# A nanobody interface on a ChrR-like cupin

The target is a ChrR-like cupin domain-containing protein from Microbulbifer sp. A4B17, possibly one domain of it: MVILFKLKKGLGLHSHYHSGFTTAHTIQGKWIYKEKPENVFIPGSFDLEYPGTMHTVEILSEEPVLMFARIQGGFLFVDDMENGNIEMYQDAFYFYSEAKEYYEKSNREMLSHLHKISIASEKSLT

The starting binder is a nanobody: DVQLQASGGGSVQAGGSLRLSCVASQNLFSLTSMGWYRQVPGSQRERVALIWNGRTNYAGSVEGRFTISRDNAKNSIYLQMNNLKPEDSAVYYCRALRMSQYWGQGTQVTVSS

Co-folded model of the target and the binder:
Amino acid sequence: MVILFKLKKGLGLHSHYHSGFTTAHTIQGKWIYKEKPENVFIPGSFDLEYPGTMHTVEILSEEPVLMFARIQGGFLFVDDMENGNIEMYQDAFYFYSEAKEYYEKSNREMLSHLHKISIASEKSLT
Amino acid sequence: DVQLQASGGGSVQAGGSLRLSCVASQNLFSLTSMGWYRQVPGSQRERVALIWNGRTNYAGSVEGRFTISRDNAKNSIYLQMNNLKPEDSAVYYCRALRMSQYWGQGTQVTVSS
């Protein structure tokens, strides 16, 4: 799945790992992995994440971080870095379900481009 | 932004019961992970109970005594605390996990022997 993140200071990404390879391109702002704070990501930075690498994203800049990511599989959020127990799993079907619930509760039609972004099968969305 | 309001704390004697409530200011996605944490001054915040996708997880120290539940219609979660012990005394926090953590203000629970 492909995601454009907008992450505000204080609202990074909780401790997680991925079930596949992930790439990320920083467009705006500054951020780190809390586990390697000396390695600062800035606009133009490229990041490659191997499957199973556990980390926590912290936003350093006052402006929101914009990050373009390609994620194979999904997120496995853990309870904490010490225990590492899976608390929640998020893949393309999770994000489609989240978007669908949002549009239903707000009494709005789902935007057609969200169907293409969230789910690979158009037959599932039409 | 998710805003969480925890309530239902208070003082009870050992063996007593309390029910904590947490309401979100806006509708939460039904598959959002929710939980209760507690903290004693000078210690790290510890997990008490989690609920996600119909599954529950409890800290060993509270298993069999505490029950987490969720009411999506009321946009709320609850913690039923039975057979309370003095070691359960803490500030209790409600938490939502989407991609970031969102914390409510704490509610004090005090259990006297």
């Amino acid at each position: 799945m492909v995601i454009l993140f907008k992450l505000k200071k204080g609202l990074g990404l909780h401790s997680h790992y991925h079930s596949g390879f992930t790439t990320a391109h920083t467009i705006q702002g500054k951020w780190i992995y809390k586990e390697k704070p000396e390695n600062v990501f800035i606009p133009g930075s490229f990041d490659l994440e191997y499957p199973g690498t556990m980390h926590t994203v912290e936003i350093l800049s006052e402006e929101p971080v914009l990050m373009f990511a390609r994620i194979q599989g999904g997120f496995l959020f853990v309870d904490d870095m010490e225990n590492g127990n899976i608390e929640m799993y998020q893949d393309a079907f999770y994000f489609y379900s989240e978007a669908k619930e949002y549009y239903e509760k707000s009494n709005r039609e789902m935007l057609s481009h969200l169907h293409k972004i969230s789910i690979a099968s158009e037959k599932s969305l039409t | 932004d998710v805003q969480l309001q925890a309530s239902g704390g208070g003082s009870v004697q050992a063996g007593g019961s309390l029910r904590l409530s947490c309401v979100a200011s806006q509708n939460l996605f039904s598959l959002t992970s929710m939980g209760w944490y507690r903290q004693v001054p000078g210690s790290q915040r510890e997990r008490v109970a989690l609920i996600w996708n119909g599954r529950t997880n409890y800290a060993g120290s509270v298993e069999g005594r505490f029950t987490i539940s969720r009411d999506n219609a009321k946009n709320s979660i609850y913690l039923q605390m039975n057979n309370l012990k003095p070691e359960d005394s803490a500030v209790y926090y409600c938490r939502a996990l989407r991609m970031s953590q969102y914390w409510g203000q704490g509610t004090q629970v005090t259990v006297s022997s």

Residues are numbered sequentially along each chain, not by an antibody scheme. All structures and binding effects here are computed from modelled interfaces, and none is measured.

## The site

The binder's CDR1 lies along a helical face of the target that runs from Tyr94 to Lys105. CDR2 meets a strand carrying the target's Glu87 and Met88. CDR3 reaches the target's loop from Leu11 to His14 and a hydrophobic cluster of Phe5, Leu13, Phe75, Phe77 and Phe95. Each trial edits the best design so far, called the parent.

## The helical face

Trial 1 changes phenylalanine 29 to serine and arginine 98 to aspartate, which is expected to reduce affinity. The binder's Phe29 rests against the target's Tyr94, Ser97, Glu98 and Glu101, whereas serine offers only a hydrogen bond to Glu98. Aspartate in CDR3 hydrogen-bonds to the target's Gln90 and Tyr94 but gives up arginine's salt bridge with Glu98. New polar bonds apparently do not repay the lost packing and charge pairing. The parent stays.

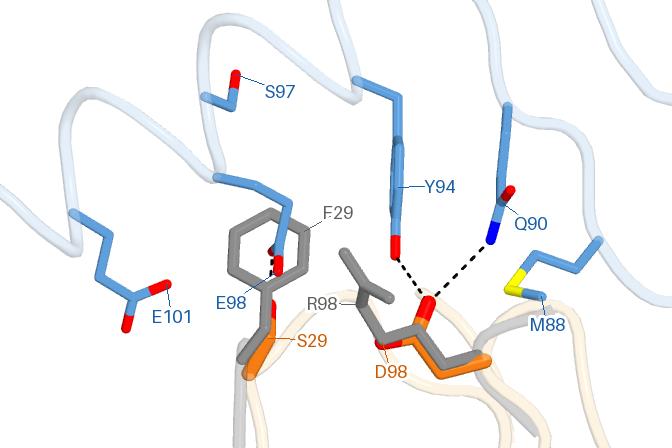
Arginine 98 to aspartate and phenylalanine 29 to serine near the target's Gln90, Tyr94 and Glu98, with old side chains gray, new ones orange and target residues blue. These views use one predicted model apiece and draw its polar contacts as dashes; the text goes by what most predictions agree on, which may be fewer bonds.

Trial 2 edits CDR1 twice, leucine 28 to glutamate and leucine 31 to phenylalanine, and is predicted to be beneficial. Leu31 touches only the target's Tyr94. Phenylalanine extends across Ser97, Glu98 and Glu101 too, and its backbone hydrogen-bonds to Tyr94. Position 28 trades a backbone bond to the target's Lys105 for packing on Glu98, Glu101 and Tyr102, although its charge sits close to that of Glu98. Broader coverage of the helix plausibly outweighs the repulsion. Both edits enter the parent.

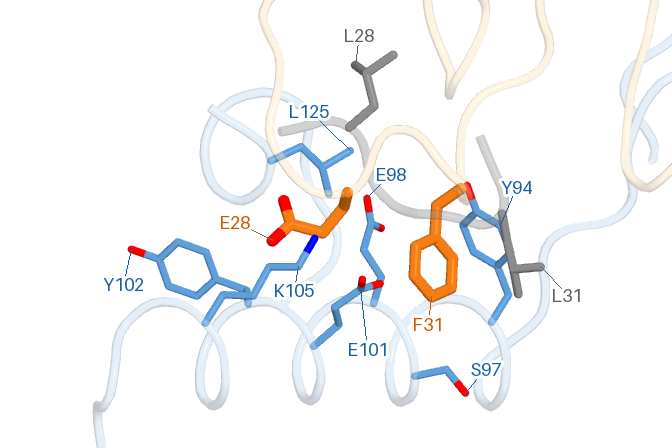
Leucine 31 to phenylalanine and leucine 28 to glutamate, with the target's Tyr94, Glu98, Glu101 and Tyr102.

Trial 3, asparagine 57 to threonine with arginine 98 to isoleucine, is predicted to be neutral. In CDR2, Asn57 only grazes the target's Asn85, and threonine makes no lasting contact. Isoleucine keeps the backbone bond to the target's Gln90 but loses the salt bridge with Glu98, while the framework's Arg47 gains one with the target's Asp80. The Glu98 bridge therefore seems dispensable, or at least replaceable. Neither edit is kept.

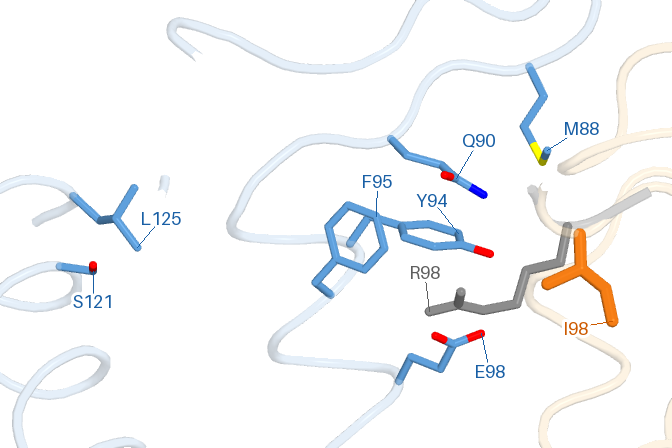
Arginine 98 to isoleucine, with the target's Gln90, Tyr94 and Glu98.

## Around the target's Glu87

Trial 4 takes serine 30 to aspartate and leucine 97 to glutamate. Affinity is expected to fall sharply. In the parent, Ser30 brushes the target's Glu101, and Leu97 in CDR3 nestles among the target's His14, Phe77, Glu87 and Met88. The variant has no reliable pose, so its contacts are unknown. Both edits bring negative charge toward target glutamates, a likely source of trouble, and both are dropped.

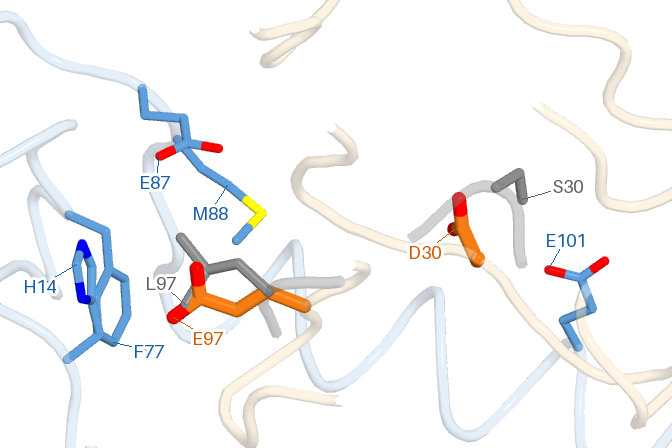
Leucine 97 to glutamate and serine 30 to aspartate, laid onto the parent's pose near the target's Phe77, Glu87 and Glu101.

In trial 5, arginine 95 to glutamine and leucine 97 to phenylalanine are predicted to be strongly deleterious. Again the complex cannot be modelled with confidence. Neutral glutamine cannot reproduce Arg95's salt bridge with the target's Glu87, and a rigid ring may crowd the space that leucine fills. Either could be responsible, and the parent is unchanged.

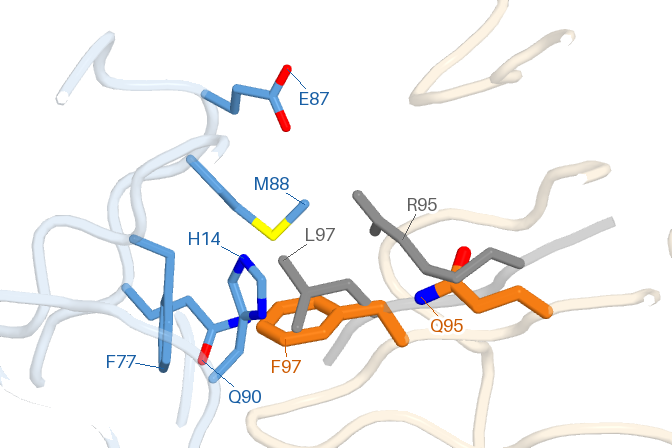
Leucine 97 to phenylalanine and arginine 95 to glutamine, with the target's His14, Phe77, Glu87 and Met88.

## CDR1, CDR2 and the hydrophobic cluster

Trial 6 makes phenylalanine 31 to tyrosine and tryptophan 52 to tyrosine, and is superior by the score. Tyr31 retains phenylalanine's contacts and adds a hydrogen bond to the backbone of the target's Ser97. The smaller ring at 52 in CDR2 stays on the target's Met88 but leaves Tyr94. The binder's Glu28 also escapes the nearby charge of the target's Glu98, though it lies near Glu101. The added bond is a plausible contributor, but is not tested alone. Both tyrosines are carried forward.

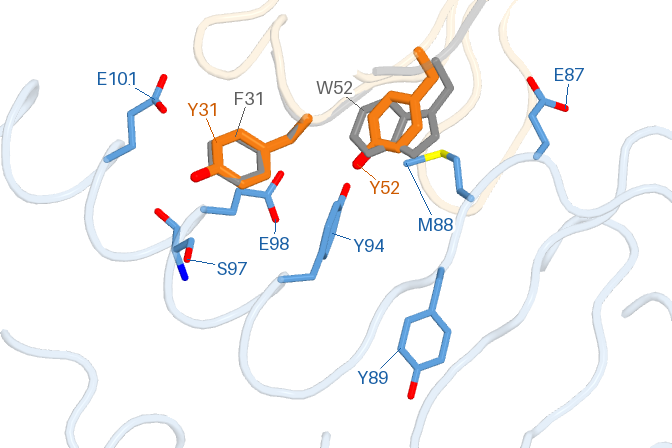
Phenylalanine 31 to tyrosine and tryptophan 52 to tyrosine, with the target's Met88, Tyr94, Ser97 and Glu98.

Trial 7 pairs tyrosine 31 to asparagine with leucine 50 to asparagine, and is inferior by the score. Asn31 holds on to the target's Tyr94 but no longer reaches Ser97, Glu98 or Glu101. In CDR2, Asn50 lies against the target's Glu87 as leucine does. The smaller footprint on the helix is the more evident cost. The parent stands.

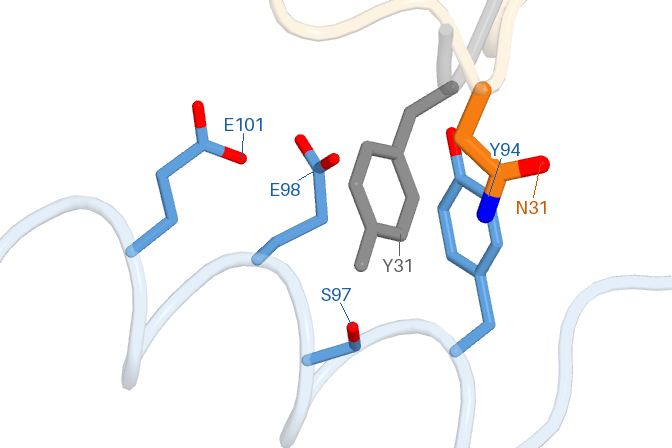
Tyrosine 31 to asparagine, with the target's Tyr94, Ser97, Glu98 and Glu101.

Trial 8, tyrosine 31 to aspartate with methionine 99 to leucine, is expected to reduce affinity greatly. Asp31 keeps only its packing on the target's Tyr94 and puts a negative charge near Glu98. Met99, in CDR3, touches the target's Phe5, Leu13, Phe75, Phe77 and Phe95, while the shorter, branched leucine misses Phe75 and Phe95. The binder's Arg98 also loses its backbone bond to the target's Gln90. Both regions probably suffer, and the edits are discarded.

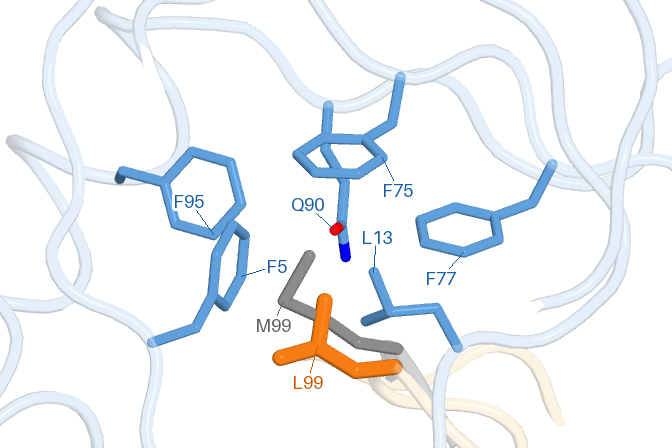
Methionine 99 to leucine among the target's Phe5, Leu13, Phe75, Phe77 and Phe95.

For trial 9, serine 33 to asparagine and leucine 50 to isoleucine, the predicted effect is strongly deleterious. Ser33 in CDR1 hydrogen-bonds to the target's Glu87 and fits against both it and Met88. Asparagine bonds to the Glu87 backbone and packs only on Met88, while Ile50 hardly reaches Glu87. These modest shifts do not fully explain so large a loss, though they suggest that Glu87 needs a close fit. Neither edit is retained.

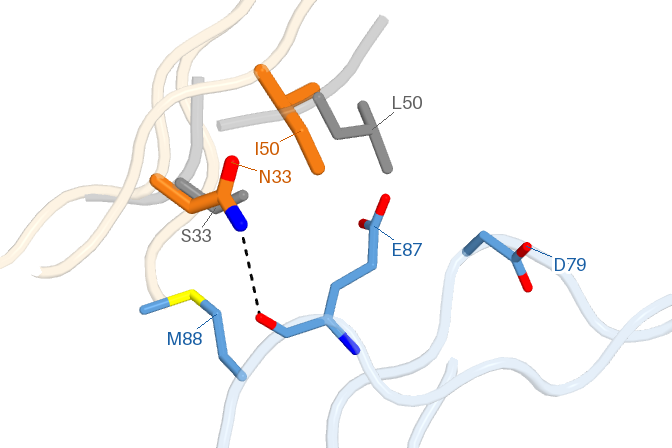
Serine 33 to asparagine and leucine 50 to isoleucine, with the target's Asp79, Glu87 and Met88.

Trial 10 introduces tyrosine 31 to isoleucine and methionine 99 to phenylalanine, and is far inferior by the score. Ile31 touches the target's Tyr94 and Glu98 but makes neither of tyrosine's hydrogen bonds. Phe99 meets the same target residues as methionine, yet the binder's Arg98 again loses its bond to the target's Gln90. The ring may shift the loop, or much of the cost may lie at 31. The parent remains.

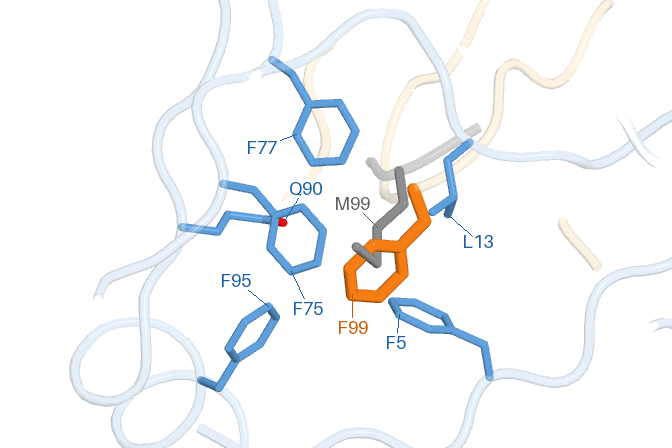
Methionine 99 to phenylalanine among the target's Phe5, Leu13, Phe75, Phe77 and Phe95.

## CDR3 and the flanking contacts

Trial 11 combines tyrosine 52 to leucine with serine 100 to tyrosine, and a large reduction in affinity is expected. Leu52 still rests on the target's Met88. Ser100 hydrogen-bonds to the backbone of the target's Leu11 and Gly12, and tyrosine exchanges these bonds for packing on Leu7, Leu11 and Leu13. A short hydroxyl side chain probably suits this loop better than added bulk does. Both edits are set aside.

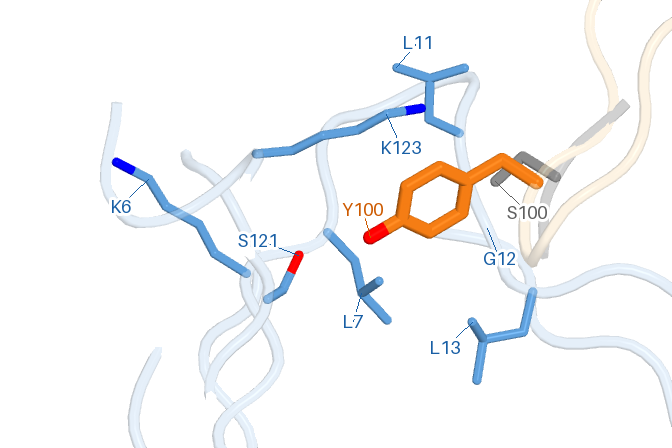
Serine 100 to tyrosine, with the target's Leu7, Leu11, Gly12 and Leu13.

Trial 12, asparagine 27 to aspartate and leucine 97 to tyrosine, is predicted to be highly deleterious. Position 27 in CDR1 loses its backbone bond to the target's Lys105 and finds no stable partner, despite the opposite charges. Tyr97 keeps leucine's neighbours, adds the target's Phe77 and hydrogen-bonds to the backbone of Val78. These gains leave the size of the loss unexplained, although the ring may be a strained fit. The parent is kept.

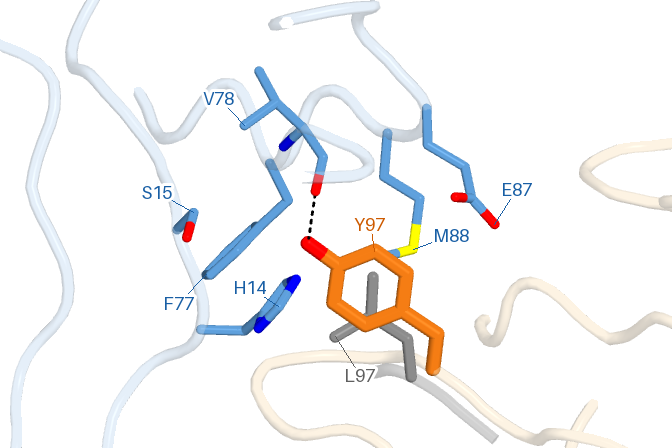
Leucine 97 to tyrosine, with the target's His14, Phe77, Val78, Glu87 and Met88.

With glutamate 28 to leucine and tyrosine 31 to asparagine, trial 13 is expected to reduce affinity. Restoring leucine removes a like charge near the target's Glu101, but it also forfeits packing on Glu98 and Tyr102, and only skims Glu101 and Lys105. Asn31 again contacts Tyr94 alone. Relieving the repulsion does not appear to offset the lost coverage, so the parent stays.

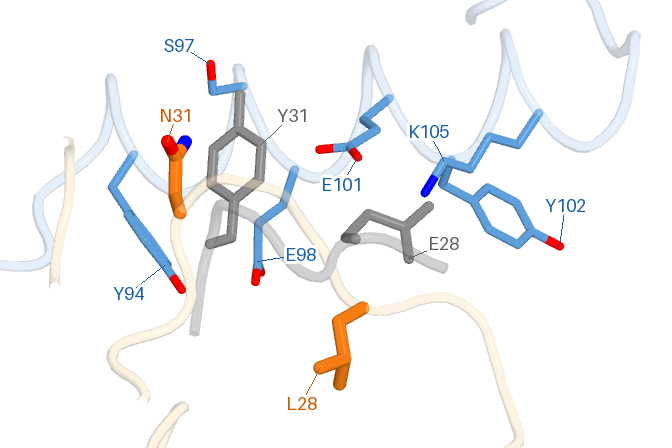
Tyrosine 31 to asparagine and glutamate 28 to leucine, with the target's Tyr94, Glu98, Glu101 and Tyr102.

Trial 14 makes tyrosine 52 to glutamine and leucine 97 to isoleucine, and is much inferior by the score. Both parent residues lean on the target's Met88, and the variant yields no trustworthy pose. Losing the ring at 52 and moving the branch point at 97 could loosen this shared patch, but there are no contacts to confirm it. Neither edit is adopted.

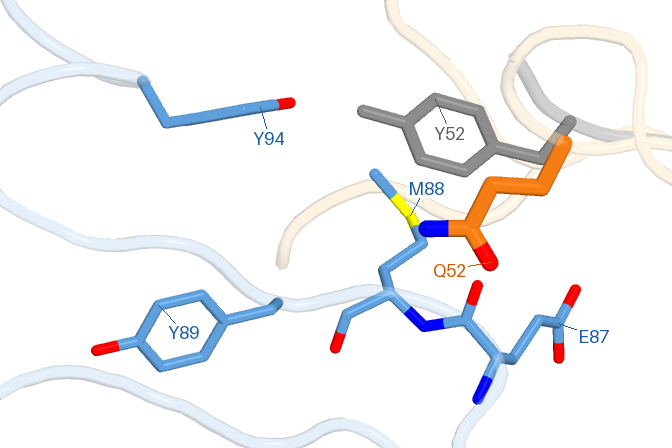
Tyrosine 52 to glutamine, laid onto the parent's pose near the target's Glu87, Met88 and Tyr89.

Trial 15, glutamate 28 to tryptophan and methionine 99 to tryptophan, is expected to reduce affinity severely. Trp28 makes only glancing contact with the target's Glu98 and leaves Tyr102. Trp99 gains a hydrogen bond to the target's Gln90 and keeps most of the cluster, but misses Phe75. Larger rings reach fewer hydrophobic partners here, which suggests a poor match of shape. The parent is unchanged.

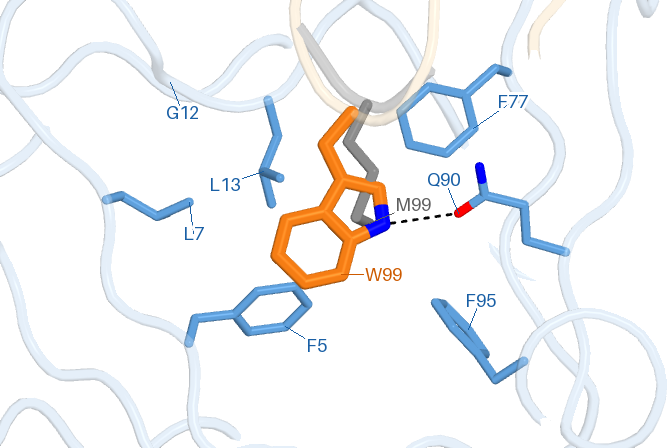
Methionine 99 to tryptophan, with the target's Phe5, Leu13, Phe77, Gln90 and Phe95.

In trial 16, tyrosine 31 to asparagine and methionine 99 to threonine are predicted to be deleterious. Asn31 reaches the target's Glu98 this time, with a hydrogen bond, but still misses Ser97 and Glu101. Thr99 loses the target's Phe5 and Phe75 while keeping the backbone bond with His14. The outcome resembles the other Asn31 trials, so threonine may cost little, and filling the whole cluster may not be essential. Both edits are dropped.

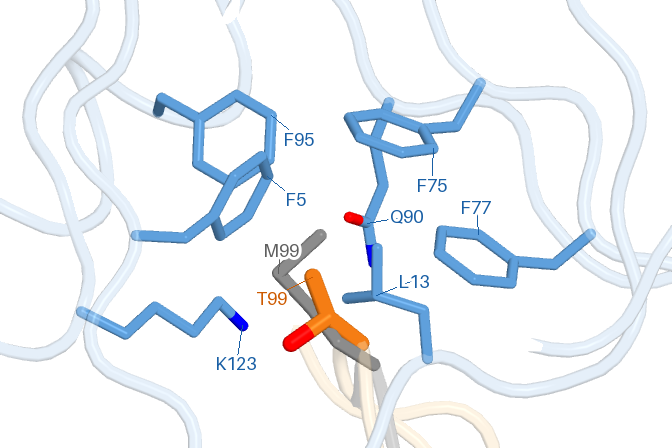
Methionine 99 to threonine among the target's Phe5, Leu13, Phe75, Phe77 and Phe95.

Trial 17 takes leucine 50 to phenylalanine and leucine 97 to histidine, and is inferior by the score. Phe50 spreads from the target's Glu87 to Asp79 and Asn85. His97 stays against His14 and Met88, adds Phe77 and hydrogen-bonds to Glu87. The wider contacts do not account for the decline, though shielding acidic residues from water with a nonpolar ring could carry a cost. The parent stands.

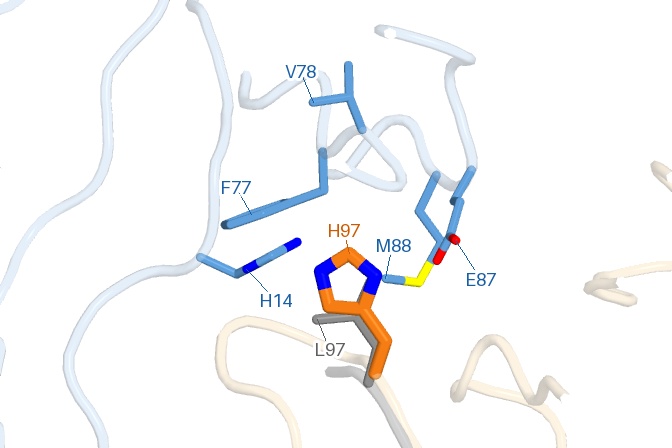
Leucine 97 to histidine, with the target's His14, Phe77, Glu87 and Met88.

## What the target wants

The best design comes from trial 6 and is predicted to bind better than the start, with a confidently modelled interface. Its net edits are leucine 28 to glutamate, leucine 31 to tyrosine and tryptophan 52 to tyrosine.

Its sequence is: DVQLQASGGGSVQAGGSLRLSCVASQNEFSYTSMGWYRQVPGSQRERVALIYNGRTNYAGSVEGRFTISRDNAKNSIYLQMNNLKPEDSAVYYCRALRMSQYWGQGTQVTVSS

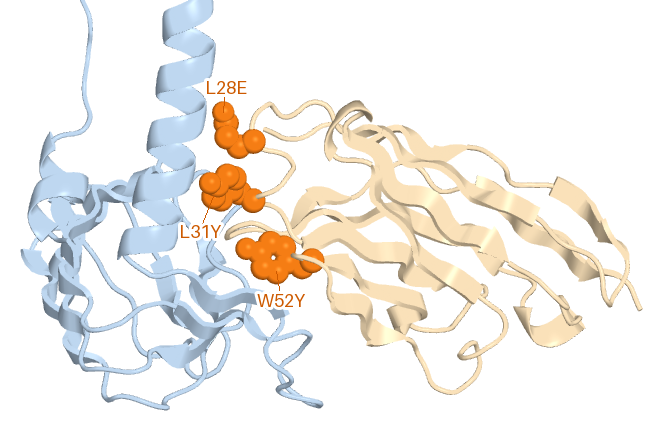
The final complex, with the target pale blue, the binder pale orange and the side chains that differ from the start as orange spheres.

Because the edits come in pairs, preferences at single positions are inferences. On the target's helical face, the predictions favor an aromatic at binder position 31, especially a tyrosine that spans Tyr94 to Glu101 and bonds to the Ser97 backbone. Glutamate at 28 is accepted despite its acidic neighbours.

Around the target's Glu87 and Met88, they favor a small hydrogen-bonding serine at 33, a positive arginine at 95, leucines at 50 and 97, and tyrosine at 52. Every trial that replaces Leu97 is predicted to be deleterious. Further along CDR3, they favor a flexible methionine at 99 for the hydrophobic cluster and serine at 100 for the target's loop backbone. The side chain at 98 appears more negotiable.

The predictions argue against shrinking position 31, placing negative charge there or at 97, and putting bulky rings at 97, 99 or 100. Extra contacts alone do not make a design superior, and shapes that preserve the existing packing and hydrogen bonds are the better prospect.